Side-chain edits to a minibinder against a Streptomyces bL12 domain protein

The target was a Streptomyces protein annotated as containing the C-terminal domain of large ribosomal subunit protein bL12, and the sequence used may be just one domain of it. The site took in a largely hydrophobic helix face, a strand carrying glutamates, and nearby loops.

Target sequence: MEEPDFAVVLTGWAGDSRREVIGVLRAVTGLSAWRSALLLSAAPAPVVEEVPFETAVRAAASLRAAGAGADVVCGWCARTLPPDGRPLSPGPCASRHWSAADCRASRSRGAARQARAPERPSCEG

Starting 93-residue minibinder: DPDIDAFMRALRQADVVEIRFAGYRIRWDLRGRTLNGSVRNPRGELLVELDGVTKASARDARRALRHALRANGVPPETAFLALFSFTRMMRRQ

This is the structural model for those sequences.
């Protein structure tokens, strides 16, 4: 059973936490200090995209611990997960029990007569 | 940081922005009501072209841009700059 990918959106940061947040951004993104500072100045901005659920939740938790605001967003339905990382209800964003029947794009993107795997999963919010 | 401020100012104010990094050329042109743009590799070859992107199509266009950059093997730092600058330019619509 396939799962959605996720993104983490940096939503803001406390004024006195800049250095610590930049450090977390470097660790999470692998980008240089300059590009991490650029991300910080551009908030709200996506920090990571198309990552597994656990990766997104850990990254968001690290950013929050450093004094930043962060949202985890489902790549299929574009909805934001609750702050503690619990699954959306109803929806596929954080559950291994997500059904293809809950996502019209999965049904509409089947290959010729029968799809073996979706080419590009998507969700309705 | 004055370098970041200058970069962000250009993305906010210029009608045409060209970013050069690692030999790549990223160009955005925000005339009228739509965004056009391109990404060229160090040899000058066109890797990605976007025509007529509107506010309504921006999310899909950004996803397509991300996937095209990946498919063309564009390095992560360069792909970041393309996606980041695209998003900032689209915010002006």
């Amino acid at each position: 059973m396939e799962e959605p990918d996720f993104a983490v959106v940096l939503t803001g940061w406390a004024g006195d936490s800049r250095r610590e947040v930049i450090g977390v951004l470097r660790a999470v993104t692998g980008l240089s200090a300059w590009r991490s500072a650029l991300l910080l100045s551009a908030a709200p901005a996506p920090v990571v995209e198309e990552v597994p659920f656990e990766t997104a939740v850990r990254a968001a938790a690290s950013l929050r611990a450093a004094g930043a605001g962060a949202d985890v967003v489902c790549g299929w339905c574009a909805r934001t997960l609750p702050p503690d990382g619990r699954p959306l209800s109803p929806g596929p964003c954080a559950s291994r029990h997500w059904s293809a029947a809950d996502c019209r794009a999965s049904r509409s993107r089947g290959a010729a007569r029968q799809a073996r795997a979706p080419e590009r999963p998507s969700c309705e919010g | 940081d004055p370098d970041i401020d200058a970069f962000m100012r250009a993305l906010r104010q210029a009608d045409v922005v060209e970013i050069r990094f690692a030999g790549y050329r990223i160009r955005w042109d925000l005339r009228g009501r739509t965004l056009n743009g391109s990404v060229r590799n160090p040899r000058g070859e066109l890797l990605v072209e976007l025509d007529g992107v509107t506010k309504a199509s921006a999310r899909d266009a950004r996803r397509a841009l991300r996937h095209a950059l990946r498919a063309n093997g564009v390095p992560p730092e360069t792909a970041f700059l393309a996606l980041f600058s695209f998003t900032r330019m689209m915010r002006r619509q």

Initially, binder helices 1 and 3 lay against the target helix from Trp34 to Ala42, while binder helix 2 faced target Glu49 and Glu50. All structures and binding effects here were computed, not measured, and may be mistaken. Each design was made from the best one so far, called the template.

1. With p.Pro76Lys + p.Phe84Ile in place, the binder was predicted to outbind the starting template. In helix 3, Pro76 had made no lasting contact, whereas Lys76 hydrogen-bonded to the backbone of target Thr29. Phe84 had rested on target Leu38 and Ala42, and the smaller Ile84 kept only Ala42 as the binder shifted. The new bond or an easier fit could have helped. Both edits were carried forward.

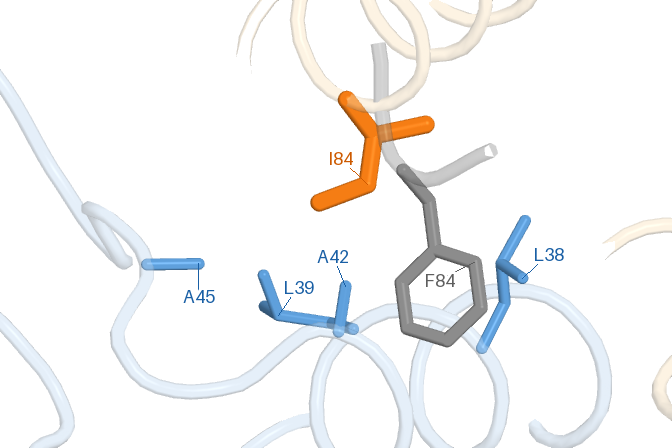
Close-up of p.Phe84Ile, with the old side chain gray, the new one orange, and target Leu38, Leu39, Ala42 and Ala45 blue. The close-ups each come from a single predicted structure, whose polar contacts are dashed; some don't hold up in repeat predictions, and the text doesn't count them.

2. The pair p.Asp5Glu + p.Arg91Lys left an equally good predicted binder. Neither acid at position 5, in helix 1, engaged the target. In helix 3, Lys91 kept the arginine's hydrogen bonds to the backbone of target Ala42 and Pro44 but lost its packing against Pro44. Elsewhere, a shift brought binder Lys76 against target Leu31 and let binder Arg88 bond to the Ala42 backbone. These changes may have balanced out, and the template stayed.

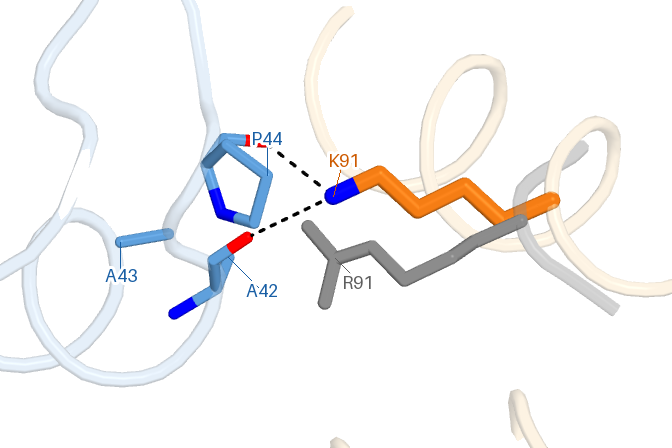
The p.Arg91Lys edit beside target Ala42, Ala43 and Pro44.

3. Computationally, the binder carrying p.Leu65Phe + p.Phe80Leu bound far less favorably than the template. It could not be placed reliably on the target. Phe80, in helix 3, had covered target Leu31, Arg35, Leu38 and Leu39, a patch that leucine may be too small to fill. Leu65, in helix 2, had made no stable target contact, but a bulky ring there might have disturbed the binder's fold.

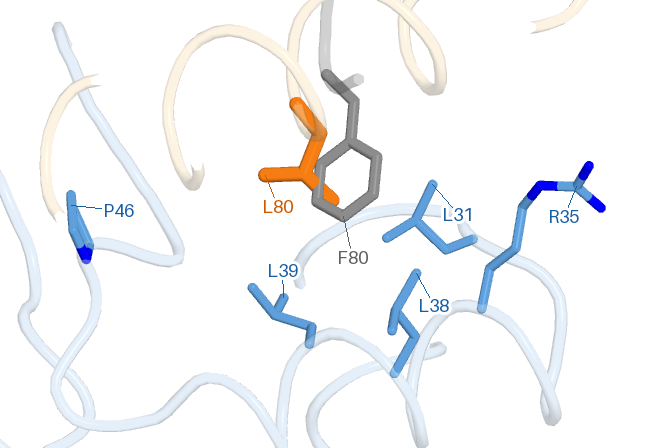
The p.Phe80Leu edit with target Leu31, Arg35, Leu38, Leu39 and Pro46.

4. With p.Leu65Ser alone, the modelled binder appeared to underperform the template. Neither side chain held on to the target, yet the binder moved and helix 1 loosened: Ile4 left target Ala37, Phe7 left target Leu38, and Met8 left target Ala42. Leucine here plausibly supported the internal packing that positioned helix 1, a job poorly suited to a small polar serine.

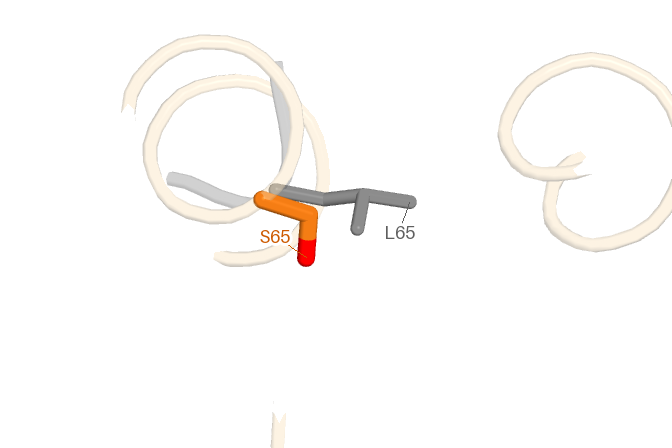
The p.Leu65Ser edit, with no target residue near enough to draw.

5. The edits p.Leu47Val + p.Asp60Ser left predicted binding about the same. Leu47, in strand 4, had only grazed target Gln114, as Asp60, in helix 2, had grazed target Ser106. Neither replacement kept a persistent contact in the shifted complex, suggesting that these glancing interactions contributed little. The template was retained.

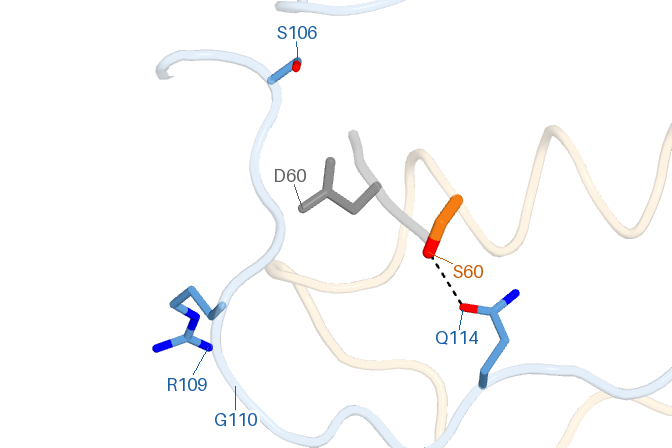
The p.Asp60Ser edit near target Ser106, Arg109, Gly110 and Gln114.

6. In the calculations, the binder carrying p.Arg66His + p.Ile84Trp bound much less favorably than the template. No dependable bound arrangement emerged. Arg66, in helix 2, had lain against target Glu49 and Glu50 and formed salt bridges with them, which a shorter, mostly neutral histidine would struggle to do. Tryptophan may also have been too large for the space Ile84 occupied against target Ala42.

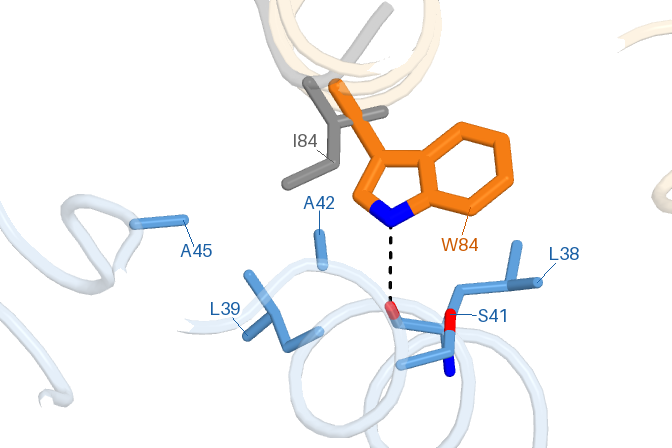
The p.Ile84Trp edit with target Leu38, Leu39, Ser41, Ala42 and Ala45.

7. With p.Val53Tyr + p.Glu77Leu in place, the binder was predicted to fall far short of the template. Its position on the target became uncertain. Glu77, in helix 3, had leaned on target Arg35 and paired with its charge, and leucine cannot form that salt bridge. Binder Val53 had sat in a loop without lasting target contact, though the tyrosine could have contributed indirectly.

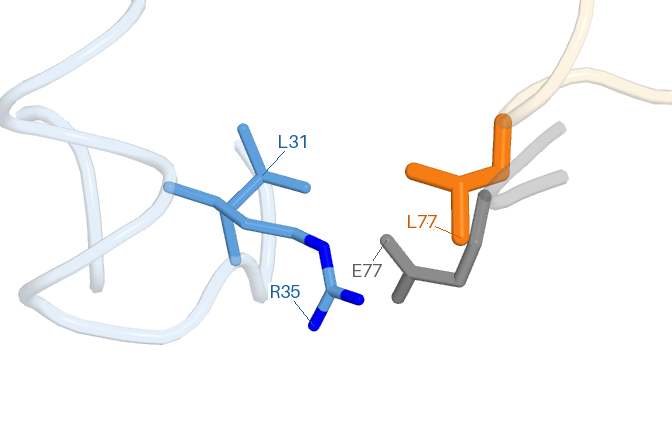
The p.Glu77Leu edit beside target Leu31 and Arg35.

8. The combination p.Arg62Gln + p.Arg66Pro left a much weaker predicted binder. Arg62, in helix 2, had rested on target Pro46 and formed a salt bridge with target Glu49, while Arg66 had engaged target Glu49 and Glu50. Neither replacement maintained a contact, and proline probably distorted the helix too. The binder moved, gaining some packing around target Trp34 but losing the hold of its Ile4 and Phe7 on target Leu38.

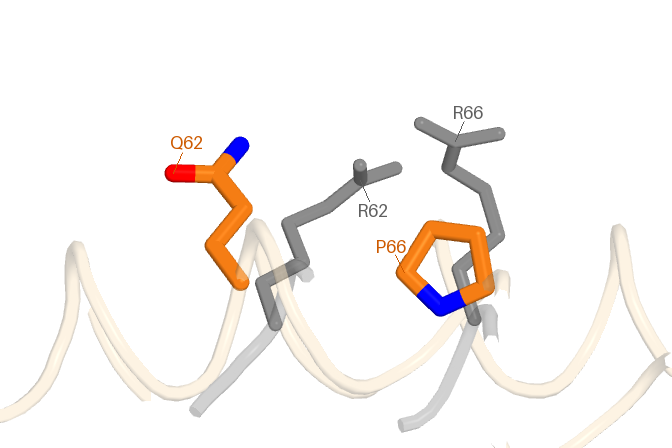
The p.Arg62Gln + p.Arg66Pro edits, with the old binder overlaid on the new pose and no target residue close enough to draw.

9. Computationally, the binder carrying p.Phe21Tyr + p.His67Val bound less favorably than the template. In strand 1, Tyr21 preserved the packing against target Arg35 and added a hydrogen bond to it. In helix 2, Val67 lost the histidine's hydrogen bond and packing with target Glu50. That loss may have outweighed the gains, which included a salt bridge from binder Glu49 to target Arg116, but the edits were not separated.

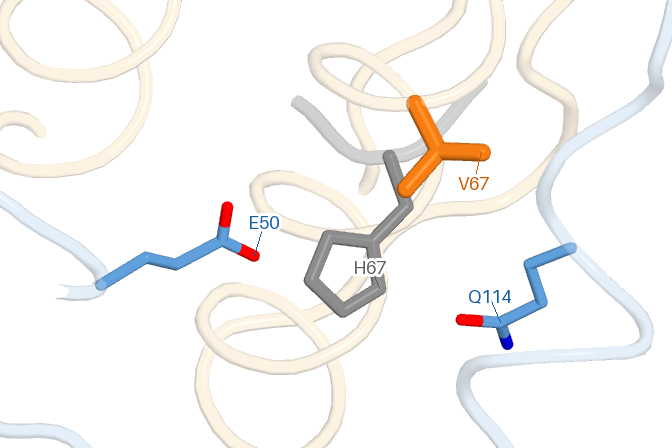
The p.His67Val edit with target Glu50 and Gln114.

10. With p.Arg62Gly + p.Arg63Ala in place, the modelled binder underperformed the template by a wide margin. It had no trustworthy placement. Arg62 had contacted target Pro46 and Glu49, and Arg63 had formed salt bridges with target Asp5 and Glu50. Glycine and alanine offer neither the reach nor the charge for this acidic surface, and glycine may also have destabilized helix 2.

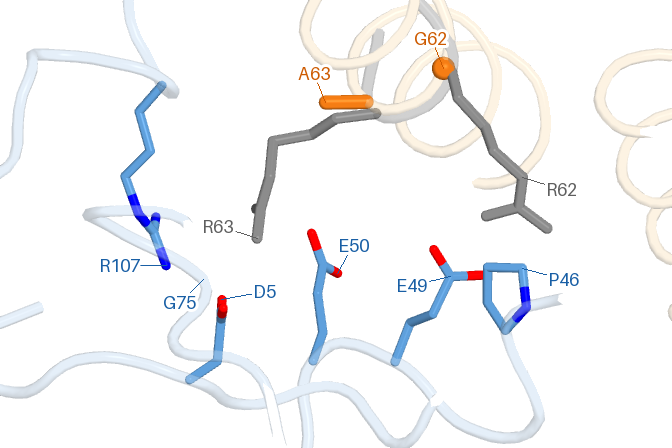
The p.Arg62Gly + p.Arg63Ala variant overlaid on the template's pose, with target residues including Asp5, Pro46, Glu49 and Glu50.

11. The pair p.Arg62His + p.Arg66Lys left the binder far weaker in the prediction. His62 only brushed target Pro46 and Glu49, losing the arginine's salt bridge. Lys66 still paired with target Glu49 but no longer with Glu50, and the binder shifted. Arginine's broad guanidinium group may span neighboring carboxylates better than lysine's amine, although either edit could have driven the drop.

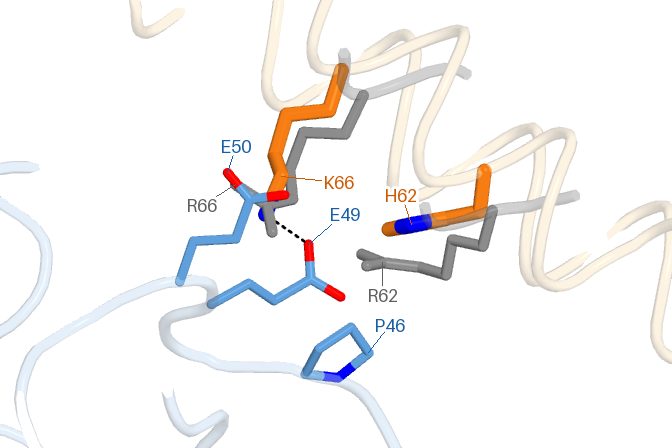
The p.Arg62His + p.Arg66Lys edits facing target Pro46, Glu49 and Glu50.

12. As computed, the binder carrying p.Arg88Ile bound more favorably than the template. Arg88, in helix 3, had touched target Ala42 at the start but had no consistent contact in the current template. Ile88 settled against Ala42, and the accompanying shift brought binder Pro2 onto target Trp34. A compact hydrophobic side chain probably suited the alanine's methyl group better than a flexible charged one. This design became the template.

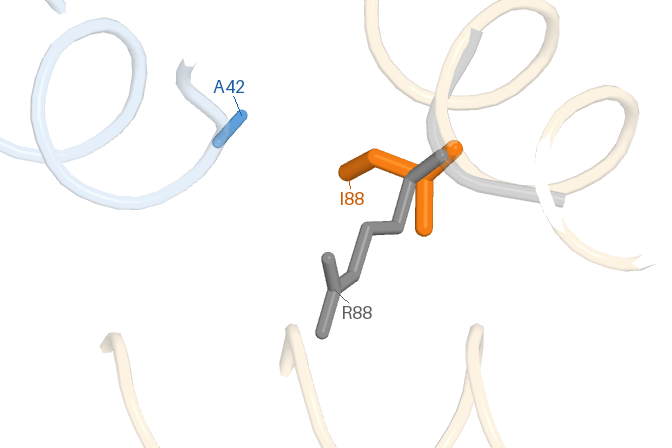
The p.Arg88Ile edit next to target Ala42.

13. With p.Glu77Asp + p.Arg91Lys in place, the binder was predicted to outbind the template. Glu77 by then only rested against target Arg35, and the shorter Asp77 restored the salt bridge as well. Lys91 kept the backbone hydrogen bonds to target Ala42 and Pro44, added one to Ala43, and packed against Pro44. As the binder shifted, its Thr87 met target Ala45 and its Pro2 left target Trp34. Lys91 had brought no net gain in design 2, but with a different partner edit and template, so the credit stayed unresolved. Both edits were carried forward.

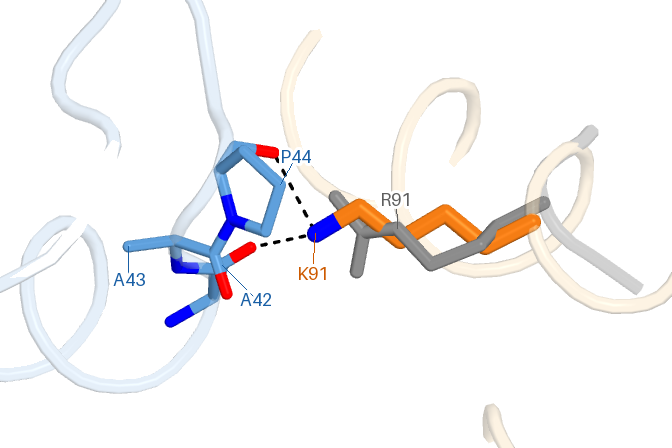
The p.Arg91Lys edit alongside target Ala42, Ala43 and Pro44.

14. The edits p.Arg63Lys + p.Ile84Phe left a much weaker predicted binder. Lys63 scarcely reached target Glu50, where arginine had formed a salt bridge. Phe84 added target Leu38 to the isoleucine's contacts with Leu39 and Ala42, but the binder moved, pulling its Arg62 off target Pro46 and its Thr87 off target Ala45. The ring may have gained local packing at the expense of overall fit, or the lost salt bridge may have been responsible.

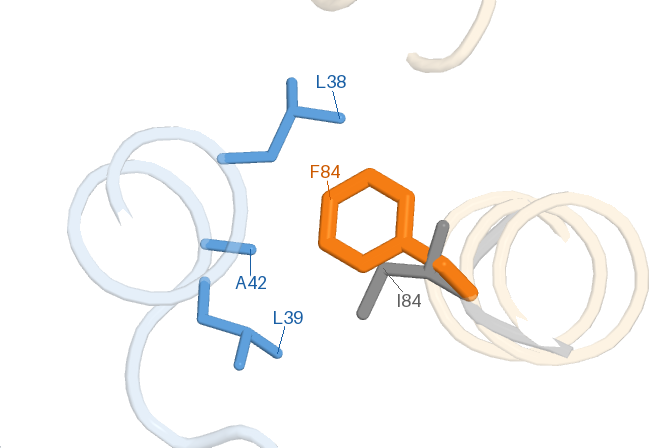
The p.Ile84Phe edit with target Leu38, Leu39 and Ala42, the old binder overlaid on the new pose.

15. Computationally, the binder carrying p.Arg62Pro bound far less favorably than the template. Pro62 lost the packing against target Pro46 and the salt bridge to target Glu49. The binder shifted, and its Arg59 lost a hydrogen bond to the backbone of target Gly75. Proline lacks the backbone NH that a helix relies on, so the cost could reflect distortion as well as the missing arginine.

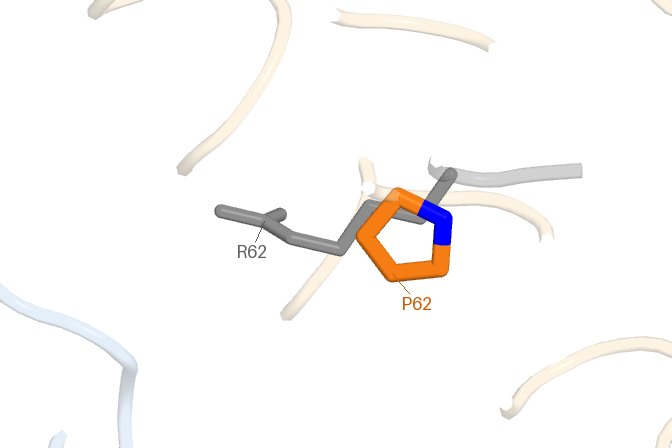
The p.Arg62Pro edit, with the old binder overlaid on the new pose and no target residue within drawing range.

16. With p.Phe21Ser + p.Arg62Lys in place, the modelled binder appeared to underperform the template. Ser21 only skimmed target Arg35, against which the ring had packed. Lys62 kept the salt bridge to target Glu49 but lost target Pro46. The decline was milder than in the earlier designs that changed position 62, consistent with positive charge doing part of arginine's job.

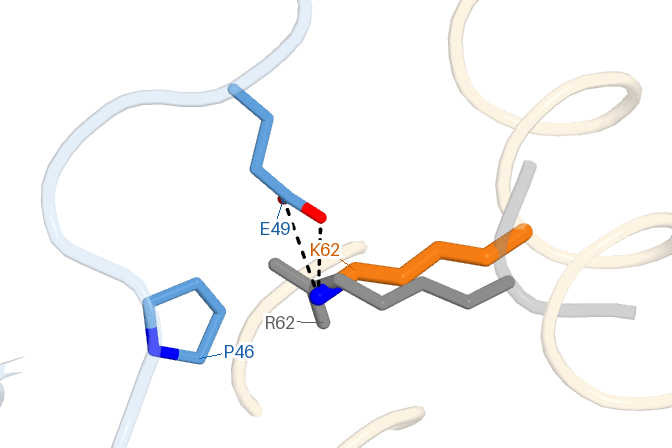
The p.Arg62Lys edit beside target Pro46 and Glu49.

17. The pair p.Phe7Gly + p.Arg62Val left predicted binding far weaker. No reliable complex was obtained. Glycine removed the helix 1 ring that had lain on target Leu38, and valine could not reproduce the arginine's salt bridge to target Glu49. Both replacements also favor helices less than the originals, so the fold may have suffered too.

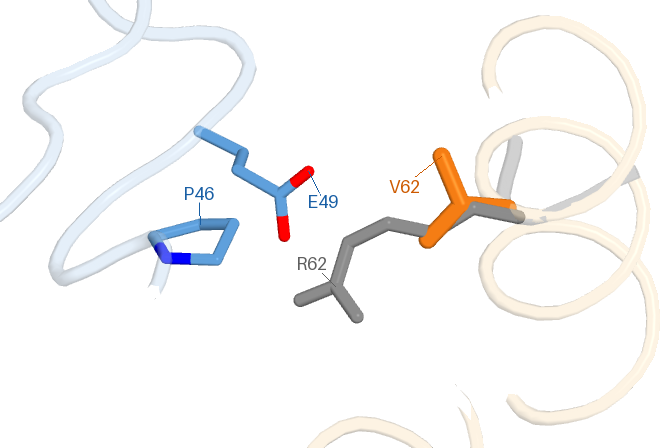
The p.Arg62Val edit overlaid on the template's pose, with target Pro46 and Glu49.

18. In the calculations, the binder carrying p.Ile4Trp + p.Arg66Thr bound much less favorably than the template. In helix 1, Trp4 kept the isoleucine's contacts with target Trp34 and Leu38 but lost Ala37. The short, neutral Thr66 engaged neither target Glu49 nor Glu50. Losing those salt bridges was the likelier cause, in line with the other position 66 designs, though none changed it alone.

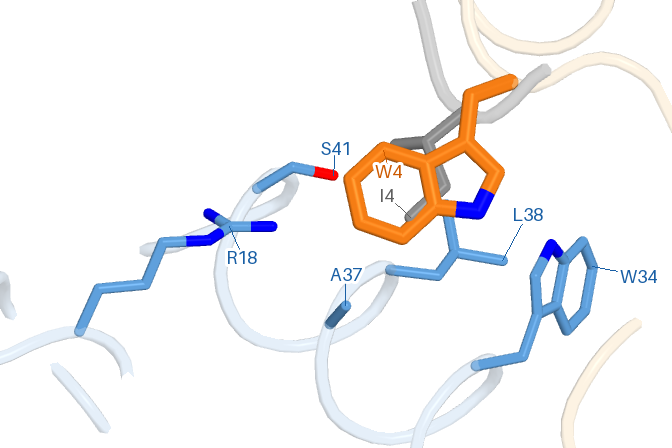
The p.Ile4Trp edit among target Arg18, Trp34, Ala37, Leu38 and Ser41.

The best overall was design 13, which carried p.Pro76Lys + p.Glu77Asp + p.Phe84Ile + p.Arg88Ile + p.Arg91Lys. It was predicted to bind far better than the start, with a confidently modelled interface.

Final sequence: DPDIDAFMRALRQADVVEIRFAGYRIRWDLRGRTLNGSVRNPRGELLVELDGVTKASARDARRALRHALRANGVPKDTAFLALISFTIMMKRQ

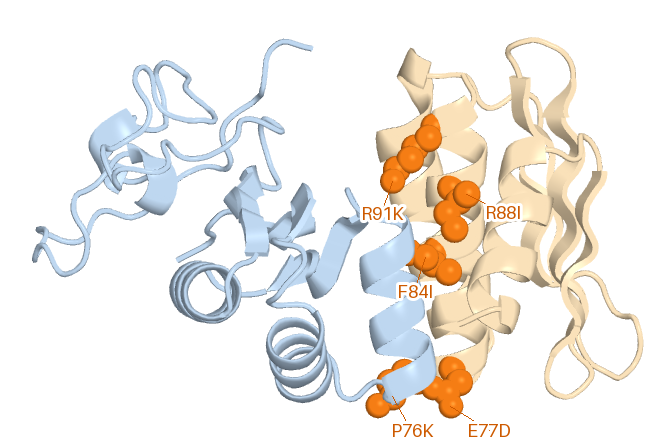
The whole final complex, with the target pale blue, the binder pale orange, and side chains that differ from the start as orange spheres.

Against this target, the predictions favored long, positive side chains facing target Glu49 and Glu50. Binder Arg62, Arg63, Arg66 and Arg70 supplied them, with His67 adding a hydrogen bond. Every design that changed position 62, 63 or 66 fared worse, even with lysine, although most carried a second edit and position 70 was never varied.

Along the target helix, the predictions favored hydrophobic side chains of fitting size: binder Ile4, Phe7, Met8 and Phe80 around target Leu38, and compact isoleucines at binder positions 84 and 88 against target Ala42. Only Ile88 was shown to help by itself. Target Arg35 was best met by a ring at binder position 21 and an acid at 77, while binder Lys91 donated hydrogen bonds to the target backbone from Ala42 to Pro44. The predictions argued against proline or short neutral residues in place of the helix 2 arginines, bulky aromatics at position 84, trimming the interface phenylalanines, and replacing binder Leu65, which mattered without any lasting contact with the target.